# A minibinder against a PIN domain protein, side chain by side chain

We begin with a 74-residue helical minibinder, resting against a PIN domain-containing protein from Pseudomonadota.

The target sequence: MSSFKIVVRKRRVTDRVIVLDASAVVAAFFDEPGADTVAEQMSGALMSAVNYAEVVAKLVDRGIPDSQILEVMAQLDVEVVPADRDQATIAGLLRAETRAAGLSLGDRSCLALAINRRGVALTMDRAWASLQLDVEILVAR

The starting binder: LRPEKGYYRGELEEAEERIAEAVRRLEPDTMRNFRAIITLSLIRGVLRDIEDLSDEEVRREYREIRREARELLA

Predicted complex (target, then binder):
Amino acid sequence: MSSFKIVVRKRRVTDRVIVLDASAVVAAFFDEPGADTVAEQMSGALMSAVNYAEVVAKLVDRGIPDSQILEVMAQLDVEVVPADRDQATIAGLLRAETRAAGLSLGDRSCLALAINRRGVALTMDRAWASLQLDVEILVAR
Amino acid sequence: LRPEKGYYRGELEEAEERIAEAVRRLEPDTMRNFRAIITLSLIRGVLRDIEDLSDEEVRREYREIRREARELLA
Repeated sequence: MSSFKIVVRKRRVTDRVIVLDASAVVAAFFDEPGADTVAEQMSGALMSAVNYAEVVAKLVDRGIPDSQILEVMAQLDVEVVPADRDQATIAGLLRAETRAAGLSLGDRSCLALAINRRGVALTMDRAWASLQLDVEILVAR
Repeated sequence: LRPEKGYYRGELEEAEERIAEAVRRLEPDTMRNFRAIITLSLIRGVLRDIEDLSDEEVRREYREIRREARELLA
């Protein structure tokens, strides 16, 4: 009998849905500072398809073969959300409030999904902490 | 060059064997298993390219790999 059914349930930092930024997933994969905090929140989290592509590209840049990238990414317990028109509109409108902090389209896609789903954006980028946005942001490090 | 890279090659070959075995035993769909697969890929990449990498590049990659290998094999 596997002991997996006896594992103590991890406590989430919030009851609201977590939306993962690409930097958070990369940090979890490479065991960077804050990785364990992200790993504890990752199961059942949301991820914009734009951020998913960014993570795949980071793994390519690190020299990981396509077959291993596909294996690891396909097995992540996250919901990958298409970037629909509503999200794209929000991401575009975020430009004015995020330009000075240097947030990319990928960063704004994460925030747009979090706004759209009334979730919490989880990132490793401390620059997000200074944003004056109507969305909760957690910086895991 | 040759002594330093020979040391790193030997260490990386040993780590490759141990982490490959760990990947076969680790529970699928866990972050520990994902990190093991990633680390194994990085080791194999350095070993493949070691003659073309600078001493500094090999040393930097080795330090990162050793840190993660210790966590995975503990």

Every structure and outcome here is a prediction, with no laboratory measurement behind it.

The binder's second helix makes most of the contact. Its Met31, Phe34, Ile37 and Ile38 cover a hydrophobic surface that includes target Phe29, Phe30, Met42, Ile64 and Val72, while its Arg35 pairs with target Asp31 and Asp36. The preceding loop touches target Gln75, and the binder's third helix passes the loop carrying target Asp31.

All mutations are in the binder. Each variant is built on, and compared with, the best design so far, which we call the incumbent.

## 1. Glu71Arg

Glu71Arg leaves predicted affinity about where it was. On the binder's third helix, the glutamate only grazes target Asp31, whereas arginine lies against it and forms a salt bridge. The charges now match, yet that brings no clear benefit, so we keep the starting design.

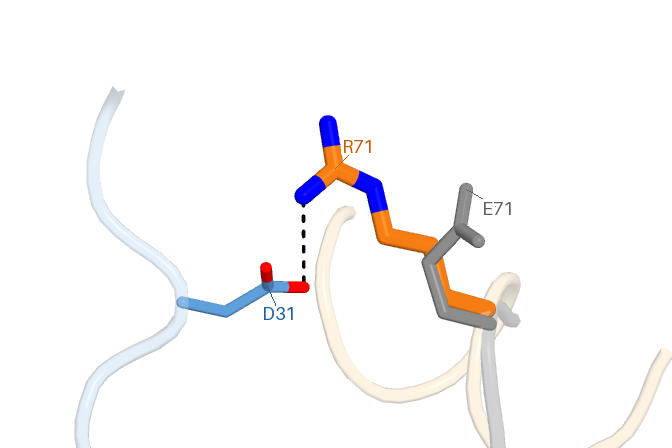
Glu71Arg beside target Asp31, with the old side chain in gray, the new one in orange and the target in blue. Dashes in these pictures mark polar contacts in a single prediction; some don't hold up in repeat predictions, and the text doesn't count them.

## 2. Glu68Met

Glu68Met is computed to be strongly favorable. The glutamate, also on the third helix, presses its negative charge against target Asp31. Methionine instead settles on target Phe30, and binder Glu61 gains a salt bridge with target Arg62. We probably get two benefits at once, relief from repulsion and a new hydrophobic contact. This variant becomes the incumbent.

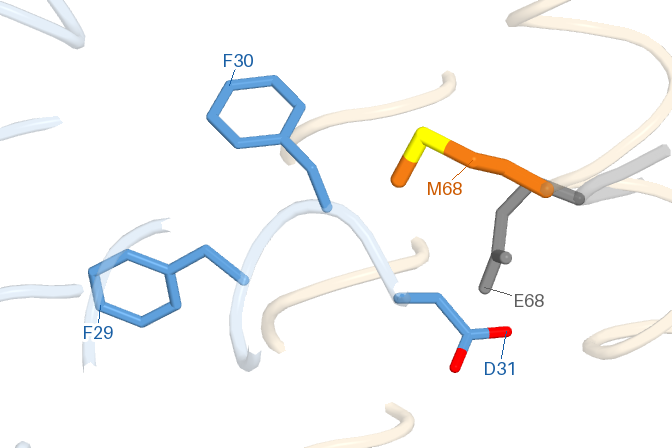
Glu68Met with target Phe29, Phe30 and Asp31.

## 3. Asp29Leu

With Asp29Leu, predicted affinity falls sharply. The aspartate sits in the binder's loop against target Gln75. The leucine variant cannot be placed reliably on the target, so we have no new contacts to read. Perhaps this loop accommodates a bulky hydrophobic side chain poorly.

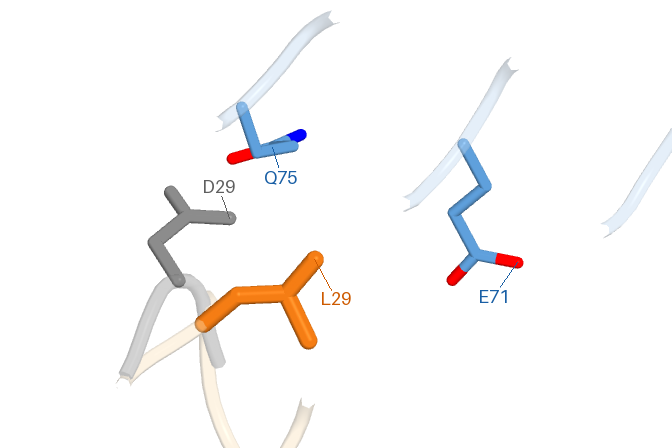
Asp29Leu with target Glu71 and Gln75.

## 4. Met31Ser

Met31Ser is far inferior by the score. Early in the second helix, methionine nestles among target Ala28, Phe29 and Met42, while serine merely brushes target Ala39. Binder Phe34 picks up some of the vacated contacts but lets go of target Gln75. A short polar side chain seems unable to cover this hydrophobic patch.

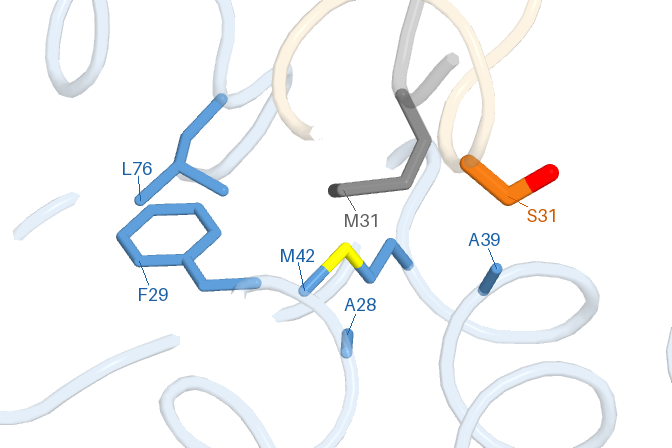
Met31Ser with target Ala28, Phe29, Ala39, Met42 and Leu76.

## 5. Leu42His

Leu42His is computed to be highly unfavorable. The leucine, farther along the second helix, makes only light contact with target Phe30 and Arg62, yet with histidine the model finds no trustworthy arrangement of the complex. Such slight contacts hardly explain the loss. Leucine may also help hold the binder's own helices together.

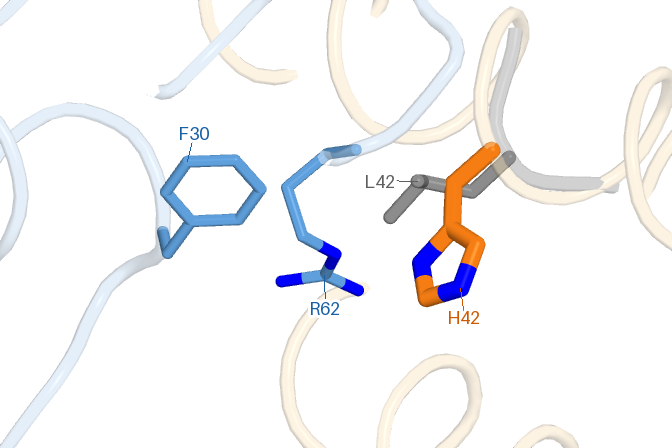
Leu42His, with the variant laid onto the earlier design's pose, beside target Phe30 and Arg62.

## 6. Glu71Arg + Leu72Ile

Predicted affinity rises with Glu71Arg + Leu72Ile. In the incumbent, binder Glu71 lies near the like charge of target Asp31. Arginine forms salt bridges with target Asp31 and Asp36, although binder Arg35 loses its bridge to the latter. Binder Asp29 also gains a backbone hydrogen bond to target Gln75, while neither residue at position 72 keeps steady contact with the target.

Remember that Glu71Arg alone made no clear difference before Met68 arrived. The gain could reflect the new background, the isoleucine or the combination. Both mutations are carried forward.

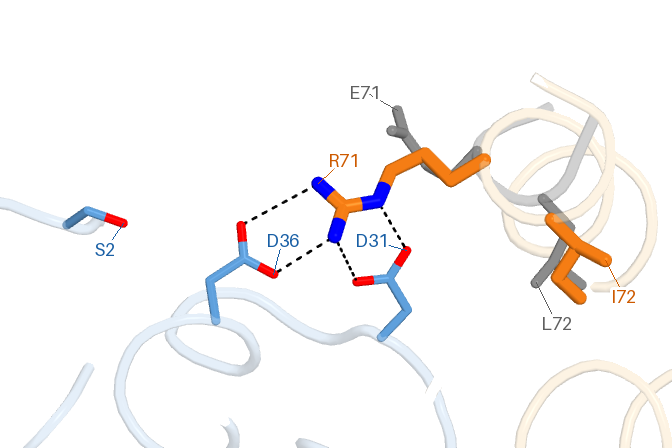
Glu71Arg + Leu72Ile with target Ser2, Asp31 and Asp36.

## 7. Met31Tyr + Ser41Ile

By the score, Met31Tyr + Ser41Ile is much inferior to the incumbent. Tyrosine rests on target Ala39, abandoning methionine's contacts with target Ala28, Phe29 and Met42. Isoleucine keeps serine's contact with target Ile64 and adds target Gln68. Given Met31Ser, we suspect the missing methionine, though this pair cannot separate the two effects.

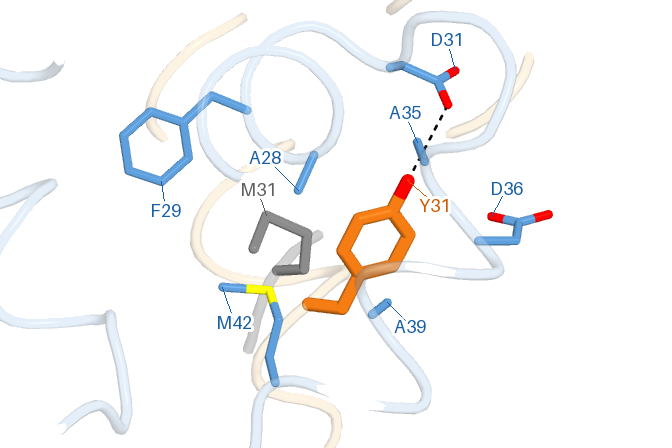
Met31Tyr with target residues including Ala28, Phe29, Ala39 and Met42.

## 8. Met68Asn

Met68Asn brings a steep fall in predicted affinity. Where methionine lies against target Phe30, the shorter, polar asparagine only skims that ring and target Asp31. Since asparagine is uncharged, this suggests that removing the original glutamate's charge is only part of methionine's value, and that hydrophobic reach matters too.

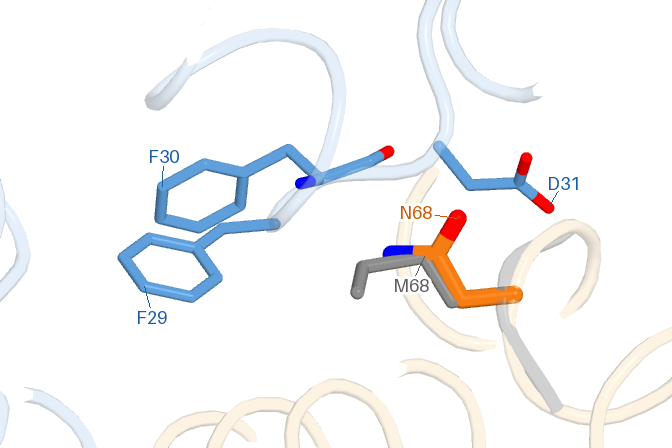
Met68Asn with target Phe29, Phe30 and Asp31.

## 9. Glu64Arg + Met68Glu

The pair Glu64Arg + Met68Glu is computed to be very unfavorable. In the incumbent's third helix, Glu64 lightly touches target Phe30 and Arg62, and Met68 sits on that same phenylalanine. The variant has no dependable docked structure. Restoring Glu68 undoes a large predicted gain, and the new arginine might repel target Arg62, but we cannot apportion the loss.

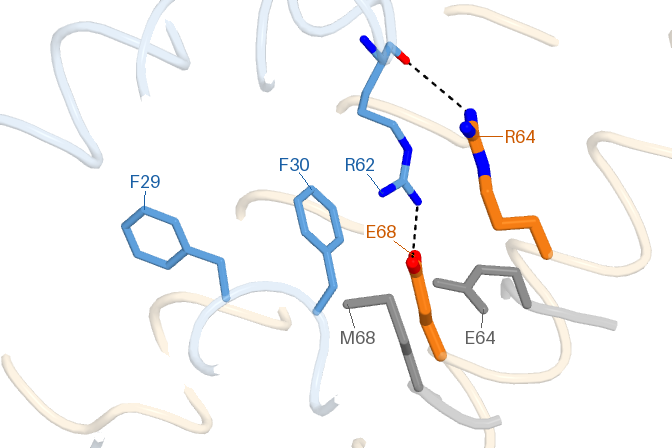
Glu64Arg + Met68Glu with target Phe29, Phe30 and Arg62.

## 10. Met31Gln

With Met31Gln, predicted affinity falls a long way. Glutamine is about as long as methionine, but of the contacts with target Ala28, Phe29 and Met42, only a faint touch on Met42 survives. The loop's hydrogen bond to target Gln75 also disappears. Length is apparently not enough, presumably because an amide is costly to bury against nonpolar groups.

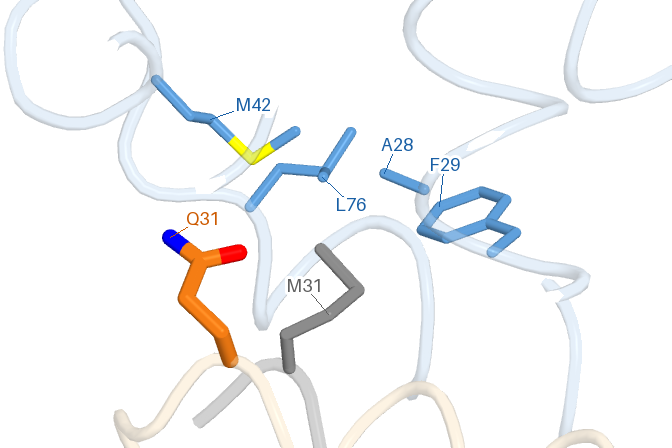
Met31Gln with target Ala28, Phe29, Met42 and Leu76.

## 11. Leu42Tyr + Ala69Val

Leu42Tyr + Ala69Val scores as far inferior. Leucine leans on target Arg62, whereas tyrosine finds no lasting partner, and position 69 has no steady target contact before or after. Binder Glu61 loses its salt bridge to target Arg62, and binder Asp29 its hydrogen bond to target Gln75. Either larger side chain could be disturbing how the binder's helices sit.

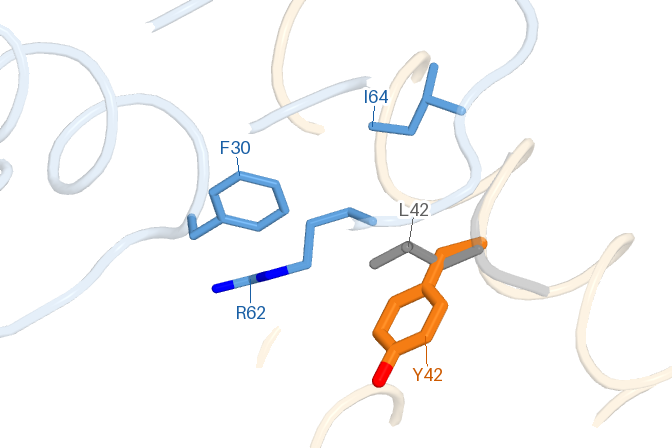
Leu42Tyr with target Phe30, Arg62 and Ile64.

## 12. Pro28Tyr + Ser41Phe

Pro28Tyr + Ser41Phe is computed to be roughly neutral. In the loop, tyrosine gives up proline's glancing contact with target Gln75. Phenylalanine extends serine's contact with target Ile64 to target Pro65 and Gln68, but binder Ile38 loses touch with that isoleucine, and the loop's hydrogen bond goes. Gains and losses may cancel, and the incumbent stays.

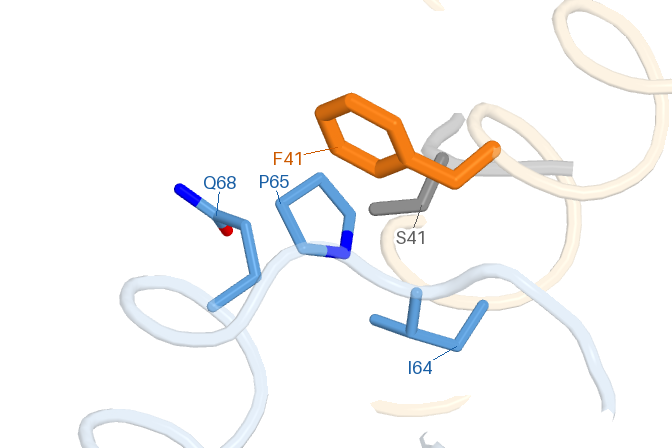
Ser41Phe with target Ile64, Pro65 and Gln68.

## 13. Arg35Pro

Arg35Pro is inferior by the score. Arginine hydrogen-bonds to the backbone of target Ala28, lies along target Phe29 and forms a salt bridge with target Asp31. Proline keeps only a simple contact with that aspartate, and binder Met31 slides off target Ala28 and Phe29. The lost polar bonds and proline's tendency to distort a helix are both plausible causes.

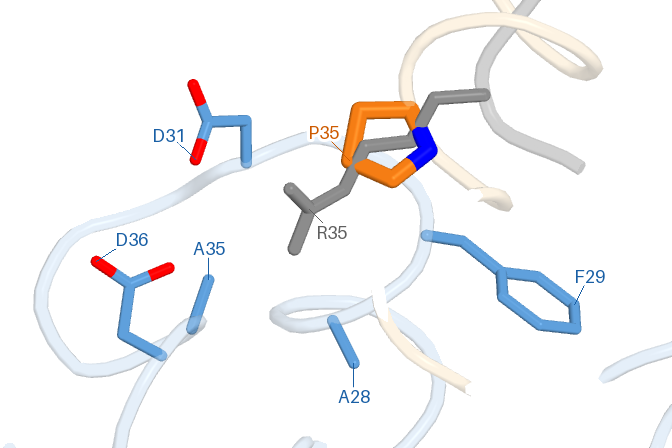
Arg35Pro with target Ala28, Phe29, Asp31, Ala35 and Asp36.

## 14. Met31Arg

For Met31Arg, the computed effect is strongly unfavorable. Arginine leaves methionine's place among target Ala28, Phe29 and Met42 and just reaches target Gln75. Binder Arg35 also comes away from target Phe29. The new side chain is long and flexible, but its charged tip probably keeps it off the hydrophobic patch.

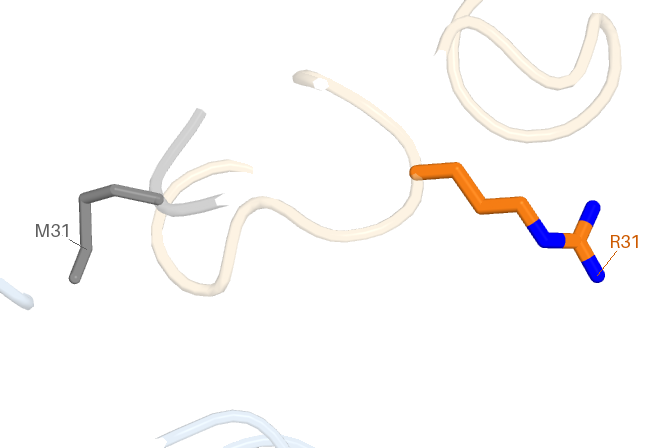
Met31Arg, with the old binder laid onto the new pose and no target residue near enough to be drawn.

## 15. Asp29Gly

Asp29Gly is superior by the score and gives us a new incumbent. Both residues make the same backbone hydrogen bond to target Gln75, so the contacts do not explain the gain. Glycine allows backbone angles that other residues find difficult, which may ease this loop. That reading would also fit the poor result with leucine.

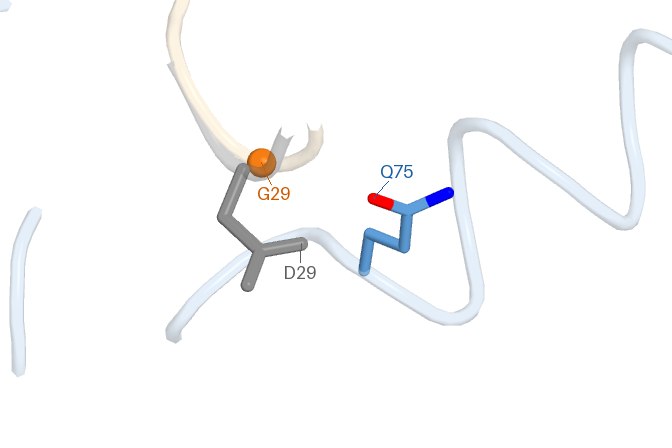
Asp29Gly with target Gln75.

## 16. Arg71Asn

Predicted affinity holds about steady with Arg71Asn. Arginine's salt bridges to target Asp31 and Asp36 give way to a hydrogen bond with target Asp31. A neutral polar partner seems to serve this acidic edge about as well as a charged one. The incumbent retains arginine.

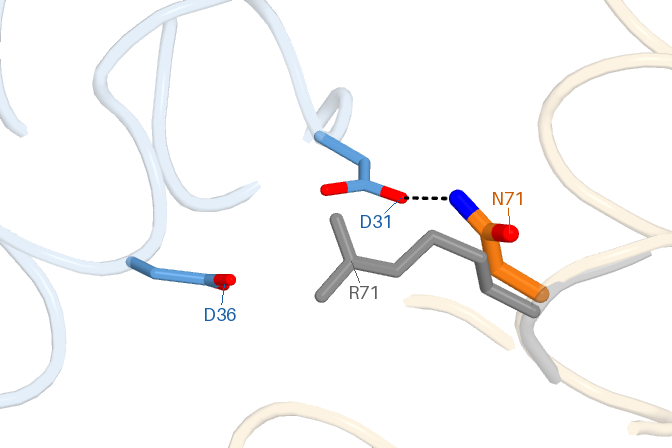
Arg71Asn with target Asp31 and Asp36.

## 17. Met31Lys

Met31Lys is computed to be unfavorable. Lysine trades the contacts with target Ala28, Phe29 and Met42 for a salt bridge to target Asp36 and a contact with target Ala39. Binder Arg35 also bridges to that aspartate, but binder Phe34 loses target Gln75 and Leu76. The new charge pairs apparently cannot make up for the lost hydrophobic packing.

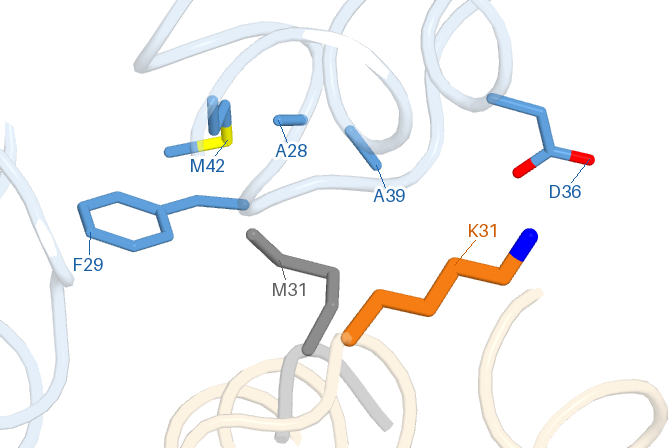
Met31Lys with target Ala28, Phe29, Asp36, Ala39 and Met42.

## 18. Phe34Ile

Phe34Ile scores about level with the incumbent and is not carried forward. In the middle of the binding face, isoleucine keeps phenylalanine's contacts with target Phe29, Val72 and Gln75 but misses target Leu76. Binder Ile38 now reaches target Val72 as well. An aromatic ring seems dispensable when another hydrophobic side chain takes its place.

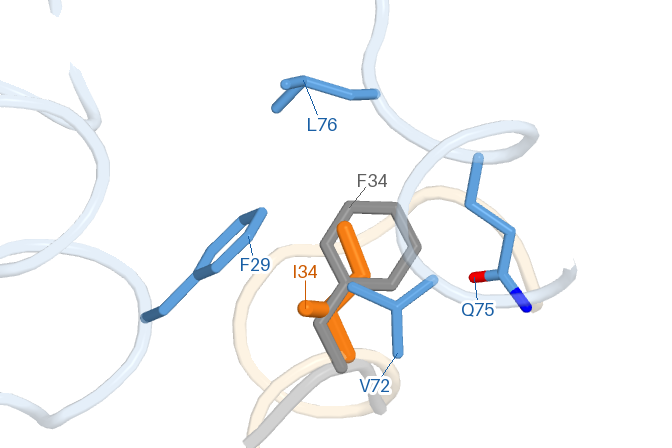
Phe34Ile with target Phe29, Val72, Gln75 and Leu76.

## 19. Leu42Ile + Glu64Lys

With Leu42Ile + Glu64Lys, predicted affinity falls. In the incumbent, both positions engage target Arg62, leucine by packing and glutamate through a salt bridge. Isoleucine touches target Phe30 instead, and lysine holds no steady contact. Losing the hold on that arginine is a likely cause, though neither mutation is tested alone.

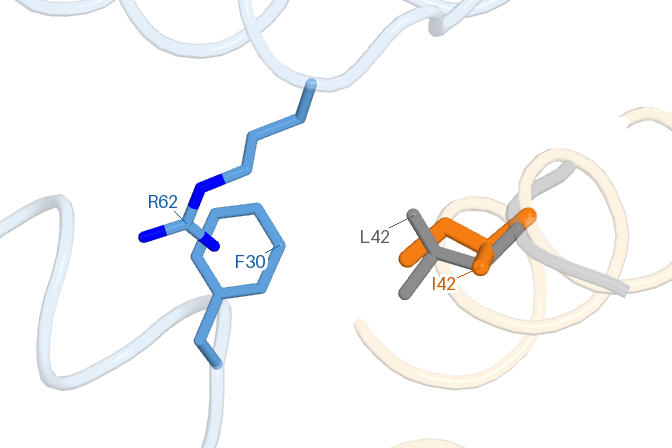
Leu42Ile with target Phe30 and Arg62.

## What this target wants

The best design of the series carries Asp29Gly + Glu68Met + Glu71Arg + Leu72Ile. It is far superior to the start by the score, and its interface is predicted with confidence.

Its sequence: LRPEKGYYRGELEEAEERIAEAVRRLEPGTMRNFRAIITLSLIRGVLRDIEDLSDEEVRREYREIRRMARRILA

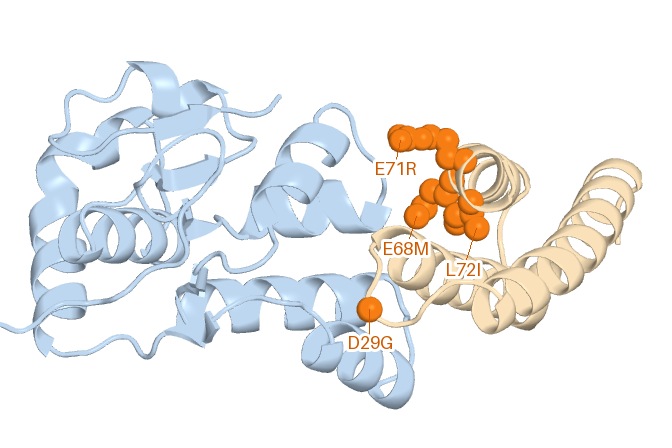
The whole final complex, with the target in pale blue, the binder in pale orange and the side chains that differ from the start as orange spheres.

Above all, the predictions favor hydrophobic cover around target Phe29 and Phe30. Binder Met31 outperforms every replacement tried, and binder Met68 is much preferred to glutamate or asparagine. Binder position 34 accepts phenylalanine or isoleucine, and the neighboring Ile37 and Ile38 complete the face, though neither is varied. Binder Leu42 is best kept, with the caution that only histidine is tested there alone.

Around that core, the predictions favor compatible polar partners. Facing target Asp31 and Asp36, the binder does well with Arg35 and either arginine or asparagine at 71. Binder Glu61 and Glu64 pair with target Arg62, although their individual worth is untested. In the loop beside target Gln75, glycine is the preferred residue at binder position 29.

They disfavor polar or charged side chains at binder positions 31 and 68, especially an acid at 68 beside target Asp31, along with leucine at 29 and proline at 35. In these models, a new salt bridge is a poor trade for well-placed hydrophobic contact.